The target is a DUF2605 domain-containing protein from Cyanophyceae, or possibly one domain of it. Its site is largely helical, with a hydrophobic patch bordered by acidic, aromatic and basic side chains.

Target sequence: MNNSAFPDAEVLKNIFEPLLEDFEYWFGRSLVLLEEEELDFMTDIQKHDLITRVKDTLQAVQTVKMMYKLSGEQVGIEVQALMPWHNLMMECQSVGMRFRQSQAS

The starting binder is an antibody Fv: VH: EVQLQQSGADLVKPGASVKLSCTASGFTFYDIIFHWVKQRPEQGLEWIGRIDDDDRDAKYDPKFQGKATITTDTSSNTAYLQLSSLTSEDTAVYYCASVHDPVVFGLAYWGQGTSVTVSS VL: DIQMTQSPASLSASVGETVTITCRASGNIFFMLAWYQQKQGKSPQLLVYSNSLLEDGVPSRFSGSGSGTQYSLKINSLQPEDFGSYYCQHAFFTLQTFGGGTKLEIK

The two are predicted to dock like this:
């Protein structure tokens, strides 16, 4: 792969940076849900597996965010490389919805 | 049940200020995120800004910088929207809204709206 | 900043028809999009978040889809209660922008 990209600074600032902030925020909230609430619709194995994947992914997001900031906001990654993070976030959102439904009378 | 209860309608004169309130109840987490949304009678929805109940710094759409001030009172789970230097363009219904707690983004909970009428 | 262009601005349809409302972002918003319904005189209600996930209680005749800069809300087999206004929203945590809206009227 030759030069991977020199993304437009406007794209990095307006798209990539907010995406990193969103992933970090929502994965953080997902861990609070997964670690602090009773999730009767999940087995212990399913719950621990998801917690591990979210923790690992949150660490990856934080690392990319740090590298972006250290580069002077000039270096990002391709949006397609974020698909695993998006898929995991959707999984967490499904768990959140099921939790809220379990709390309804 | 999750609820966002807003203050009542207000009729105000041009140049004045108004402060609207929104009180949250029934949320299962302490970090309530309040959003404010404007809707003029012949226009759609306009996002004004948000404040995290724990993060005292509000964030605003640039076109509301200087017009709107969003604050909170954590002890009462209440957010406020202050609008300054009112003109006829500020005549609108103002909604407060919030995301699902804990992880679902999108404005799932909405207050009933507060009508502000600016007339000379 | 990201602009959201929603089309059509208004739409007339009959009960039982299928309609599609579109929303175009000025840049790739990576599925960070929500859809809302607002009936006359009522607060907006969330229909779809993260592009394709239905809010609790929303009928399965509603579906969201799209990627990159192009997103759509599809309503299959319209019911009388579906008439009203629809808004898309670019929903980054740090900044949010609504589309201009689509008024769906009974034909």

Numbering is sequential along each chain; binder residues carry VH or VL, and unmarked residues belong to the target. The structures and the effects of every substitution are computed, not measured.

## Mutant 1: VH 105

VH F105->I replaces a CDR-H3 ring that lies against W26, M89 and Q93. Predicted binding is essentially unchanged, and the starting design remains the current lead. Isoleucine loses M89 but keeps W26 and Q93, so an aromatic ring seems unnecessary here.

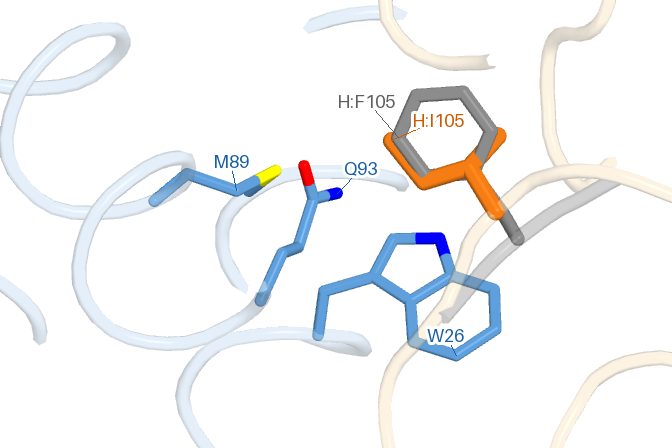
VH F105->I beside W26, M89 and Q93, with the old side chain gray, the new one orange and target residues blue. The close-ups each come from a single predicted structure, whose polar contacts are dashed; a bond that most other predictions lack is treated as absent in the text.

## Mutant 2: VH 33 and VL 31

VH I33->M changes a residue resting on Y25, and VL F31->V one that covers M83 and H86. Computed binding goes down sharply, and no reliable pose emerges. Valine may be too short for its patch, or methionine too flexible beside Y25; the pair cannot tell us which.

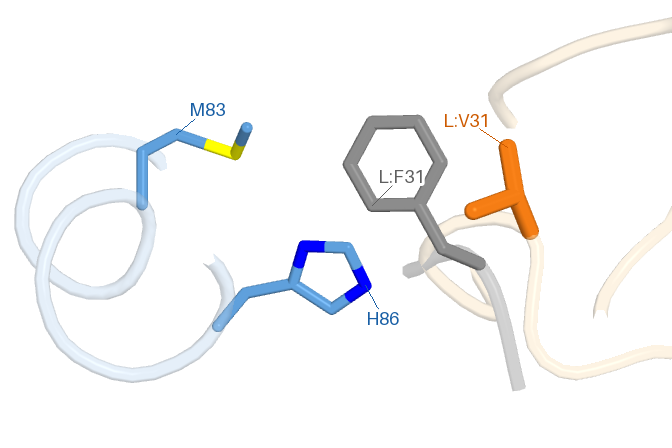
VL F31->V with target residues M83 and H86.

## Mutant 3: VH 103 and VL 49

VH V103->K alters a contact with R29, S30 and L33, while VL Y49->F removes the hydroxyl from a framework ring touching M97. The mutant ranks worse, and its placement is uncertain. A lysine near both R29 and the nonpolar L33 is a plausible liability, though the lost hydroxyl could also matter.

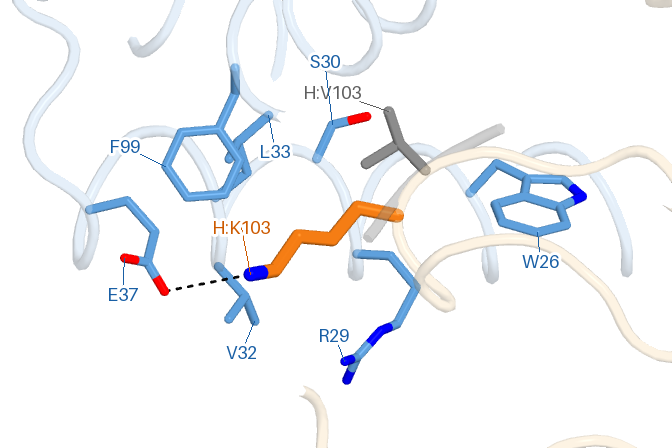
VH V103->K among W26, R29, S30, V32, L33, E37 and F99.

## Mutant 4: VH 33

VH I33->N puts an amide in place of the isoleucine on Y25. This is predicted to weaken binding. Asparagine only grazes the tyrosine, which suggests that hydrophobic packing against this ring is worth keeping.

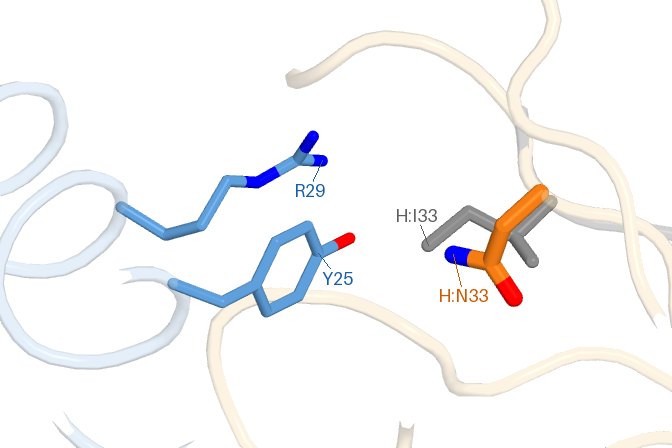
VH I33->N near Y25 and R29.

## Mutant 5: VH 52 and VL 94

VH D52->E lengthens an acid that scarcely reaches Y25, and VL T94->R replaces a threonine lying against E21. Predicted binding is stronger, and this mutant becomes the current lead. The glutamate packs on Y25 and hydrogen bonds to it, while the arginine forms a salt bridge with E21. Better reach and complementary charge may both help, but their shares cannot be separated.

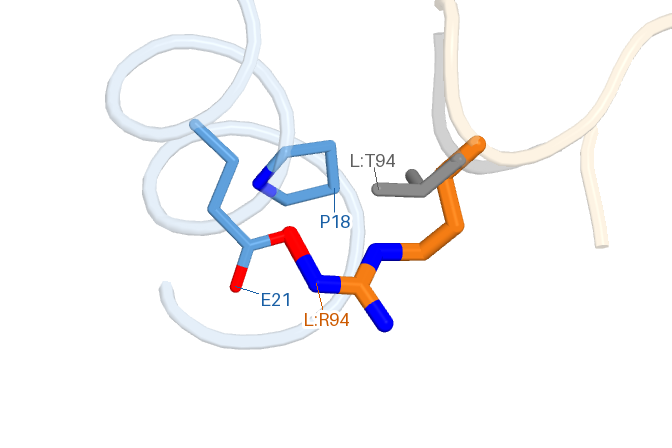
VL T94->R beside P18 and E21.

## Mutant 6: VH 52 and VL 52

VH E52->D shortens the acid that now packs and hydrogen bonds against Y25, and VL S52->R enlarges a residue at the fringe of M90. The pair underperforms badly in silico. Aspartate retains the hydrogen bond but not the packing, the arginine gains nothing, and VL L53 and VL D56 lose packing on Q93 and Q101. These modest changes do not readily explain so large a drop.

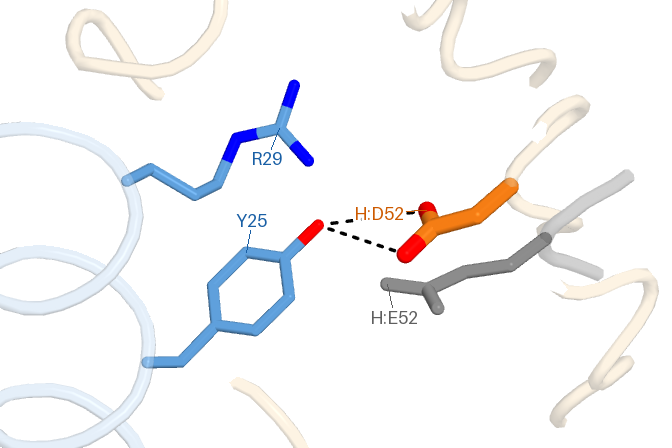
VH E52->D with Y25 and R29.

## Mutant 7: VL 30

VL F30->D replaces the CDR-L1 ring that, in the current lead, sits among L19, F23, V79, L82, M83 and H86. Predicted binding is far weaker, with no dependable pose. A carboxylate would probably be costly to bury in this largely nonpolar pocket, and would leave much of it empty.

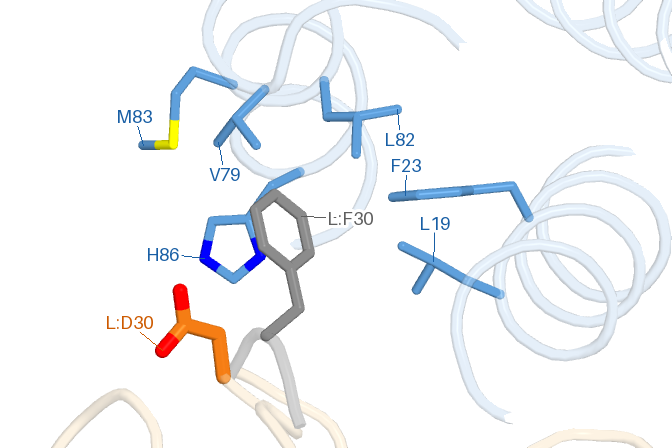
VL F30->D amid L19, F23, V79, L82, M83 and H86.

## Mutant 8: VH 30 and VL 30

VH Y30->W changes a tyrosine that contacts V32 and L33 and hydrogen bonds to the L33 backbone; VL F30->W enlarges the ring in the hydrophobic pocket. The mutant ranks much worse and cannot be placed with confidence. The pocket may be too tight for an indole, although the VH substitution could share the blame.

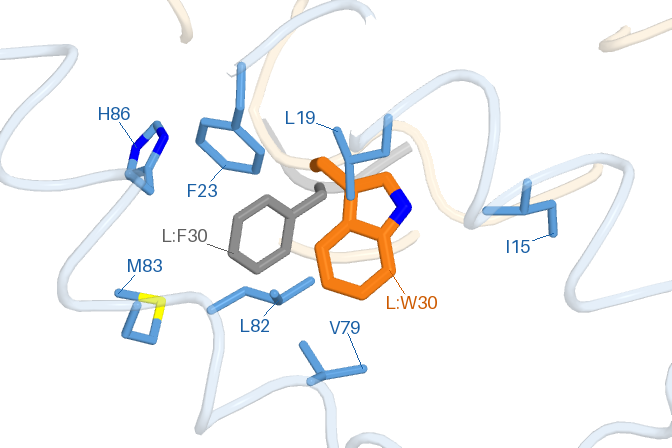
VL F30->W with I15, L19, F23, V79, L82, M83 and H86.

## Mutant 9: VH 30 and VL 31

VH Y30->R replaces the same tyrosine on V32 and L33, and VL F31->V shrinks the ring on M83 and H86. Computed binding goes down. The pose shifts, with the arginine forming a salt bridge to E36, the valine meeting M90, and VL M32 leaving L19. The new charge pair apparently fails to offset the disturbed packing.

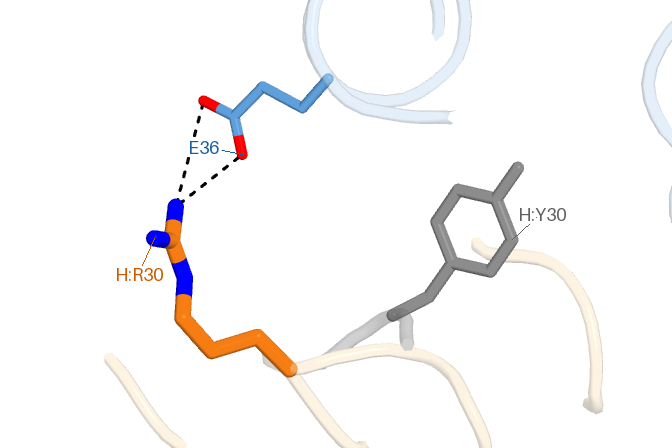
VH Y30->R and E36, with the old binder laid onto the new pose.

## Mutant 10: VL 31 and VL 94

VL F31->L trades the ring on M83 and H86 for an aliphatic side chain, and VL R94->P removes the partner of E21. Together they are predicted to weaken binding greatly, leaving the pose unresolved. Proline cannot make the salt bridge and may distort CDR-L3. Every mutant lacking VL F31 has also fared poorly, though always with a second substitution present.

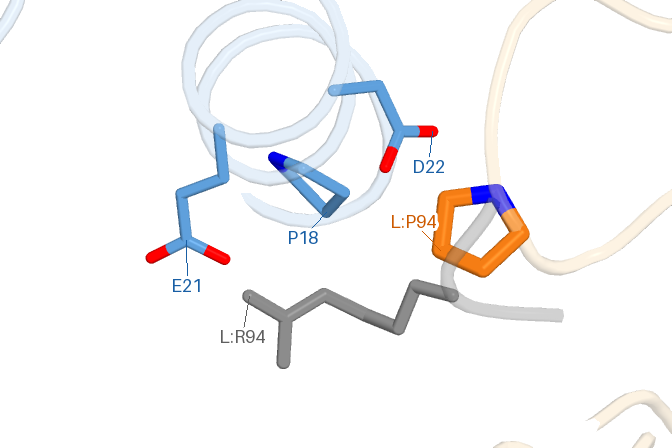
VL R94->P near P18, E21 and D22.

## Mutant 11: VH 29 and VH 30

VH F29->L and VH Y30->K replace neighboring rings, the first touching V32 and the second V32 and L33. The mutant ranks about level with the current lead, which is retained. Leucine only brushes R29 and E37, and lysine finds no steady partner, so these CDR-H1 contacts look dispensable. That points toward the VL substitutions as the likelier problems in mutants 8 and 9.

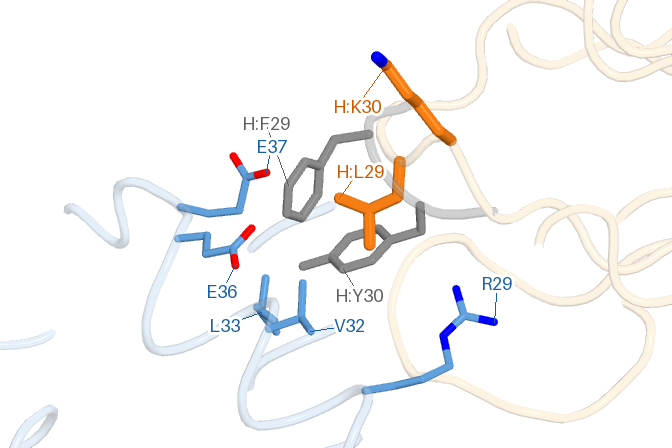
VH F29->L and VH Y30->K with R29, V32, L33, E36 and E37.

## Mutant 12: VH 52 and VH 102

VH E52->I removes the acid bonded to Y25. VH P102->M replaces a proline that touches L33 and makes a backbone hydrogen bond to R29. Predicted binding is weaker. Isoleucine still packs on Y25 and methionine reaches S30, L33 and G96, but both hydrogen bonds disappear. Their loss, or a looser CDR-H3 without its proline, may be responsible.

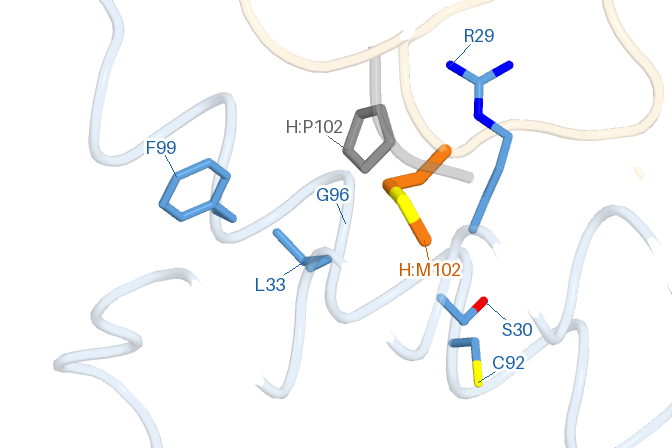
VH P102->M among R29, S30, L33, C92, G96 and F99.

## Mutant 13: VH 99

VH V99->R exchanges a small hydrophobe on W26 for a long cation. It underperforms in silico. The arginine packs on Y25 and W26 and even hydrogen bonds to Y25, but its charge comes close to R29. Repulsion probably outweighs the added contacts.

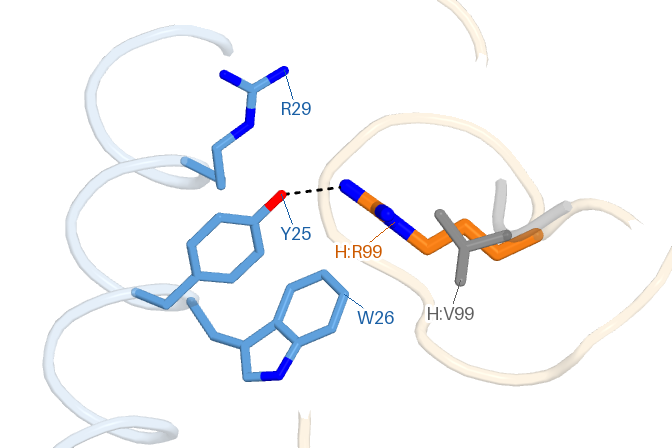
VH V99->R beside Y25, W26 and R29.

## Mutant 14: VH 101 and VL 93

VH D101->I replaces an aspartate that began in a salt bridge with R29 but hardly touches it in the current lead. VL F93->I replaces a ring on Y25, at a position whose backbone hydrogen bonds to D22. Computed binding goes up, and this becomes the current lead. VL I93 keeps both interactions and adds packing on D22, while VH I101 has no consistent contact and VH V103 regains L33. A closer CDR-L3 fit or the removal of an underused charge could each account for the gain.

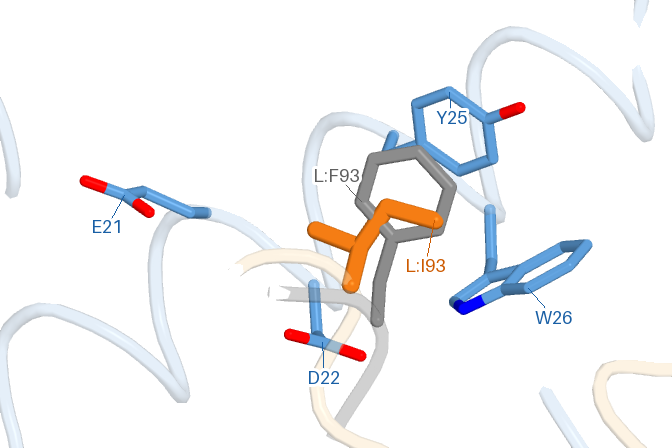
VL F93->I with E21, D22, Y25 and W26.

## Mutant 15: VH 100 and VL 55

VH H100->F alters a residue that packs and hydrogen bonds against R100, and VL E55->D shortens an acid paired with that same arginine. Predicted binding holds steady, so the current lead stays. Phenylalanine keeps the packing and aspartate the salt bridge, suggesting that the histidine's hydrogen bond is not essential.

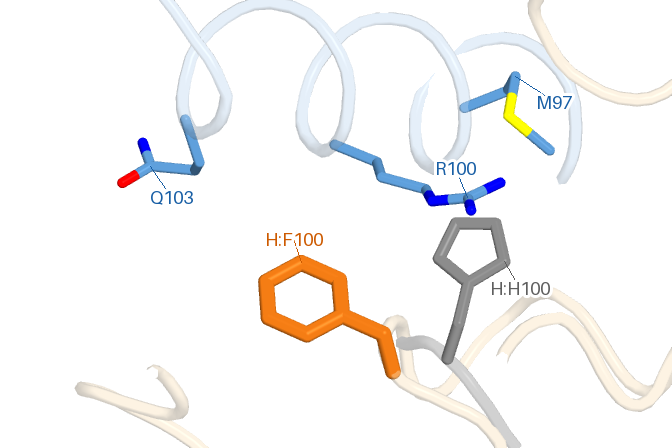
VH H100->F near M97, R100 and Q103.

## Mutant 16: VH 105

VH F105->V shrinks the ring whose contact in the current lead is W26. The ranking is about the same, and the substitution is not carried forward. Valine still reaches W26, and VL I93 now touches it too. As with isoleucine earlier, a smaller hydrophobe appears sufficient.

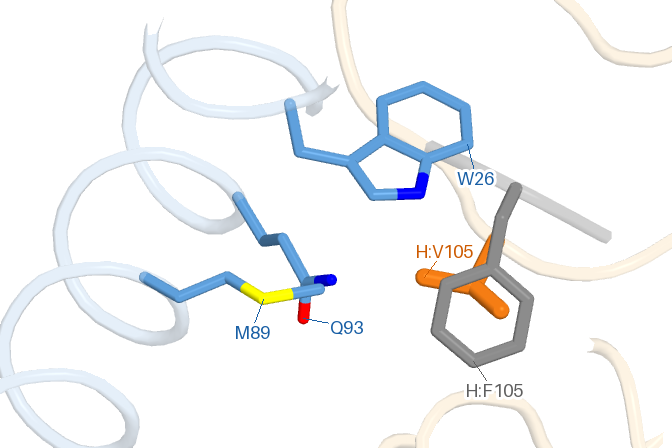
VH F105->V with W26, M89 and Q93.

## Mutant 17: VL 92

VL F92->H changes a ring lying against P18, L19 and D22. This is predicted to strengthen binding, and the mutant becomes the current lead. Histidine gives up L19 but stays on P18 and D22 and adds a hydrogen bond to D22. Elsewhere, VH R50 gains a hydrogen bond to Y25 and VL R94 loses a salt bridge with E17. A polar ring likely suits this acidic edge because it can both pack and satisfy the carboxylate.

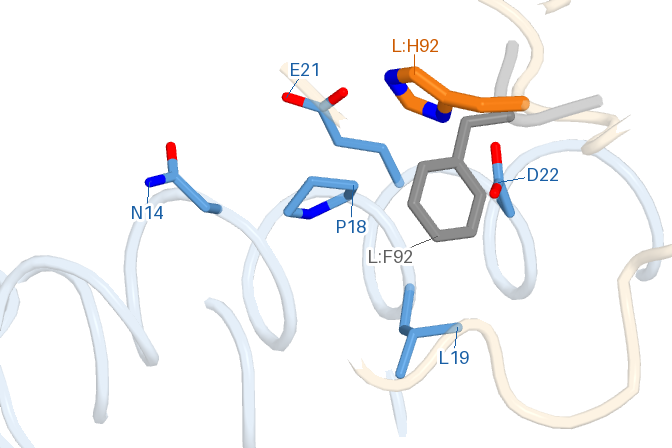
VL F92->H among N14, P18, L19, E21 and D22.

## What the target wants

The best design overall is mutant 17, which carries VH D52->E and D101->I together with VL F92->H, F93->I and T94->R. It ranks far better than the start, and its interface is predicted with confidence.

Final sequence: VH: EVQLQQSGADLVKPGASVKLSCTASGFTFYDIIFHWVKQRPEQGLEWIGRIEDDDRDAKYDPKFQGKATITTDTSSNTAYLQLSSLTSEDTAVYYCASVHIPVVFGLAYWGQGTSVTVSS VL: DIQMTQSPASLSASVGETVTITCRASGNIFFMLAWYQQKQGKSPQLLVYSNSLLEDGVPSRFSGSGSGTQYSLKINSLQPEDFGSYYCQHAHIRLQTFGGGTKLEIK

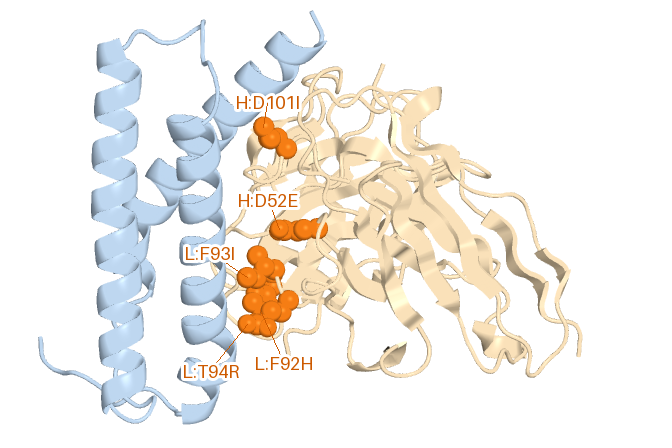
The final complex, with the target pale blue, the binder pale orange and side chains that differ from the start as orange spheres.

The predictions favor a hydrophobic anchor with polar partners around it. VL F30 fills the pocket of L19, F23, V79, L82, M83 and H86, flanked by VL F31 and VL M32. Both phenylalanines are best kept, with the clearest evidence at VL 30. Along the acidic edge, the preferred arrangement is histidine at VL 92 for D22, isoleucine at VL 93 against E21, D22, Y25 and W26, and arginine at VL 94 for E21. Of these gains, only the histidine's is shown in isolation.

Around Y25, the predictions favor isoleucine at VH 33 and glutamate at VH 52, which also pairs with R29 in the final model. CDR-H3 does well with mostly nonpolar side chains, including VH P102, VH V103 and VH I101, which ends up against G96 and F99. VH 105 accepts smaller hydrophobes, and VH 29, VH 30, VH 100 and VL 55 tolerate the paired changes of mutants 11 and 15.

The predictions argue against an acid in the hydrophobic pocket, a small polar residue at VH 33 and positive charge on CDR-H3 near R29. With less certainty, they also disfavor tryptophan at VL 30, aliphatic replacements for VL F31 and proline at VL 94.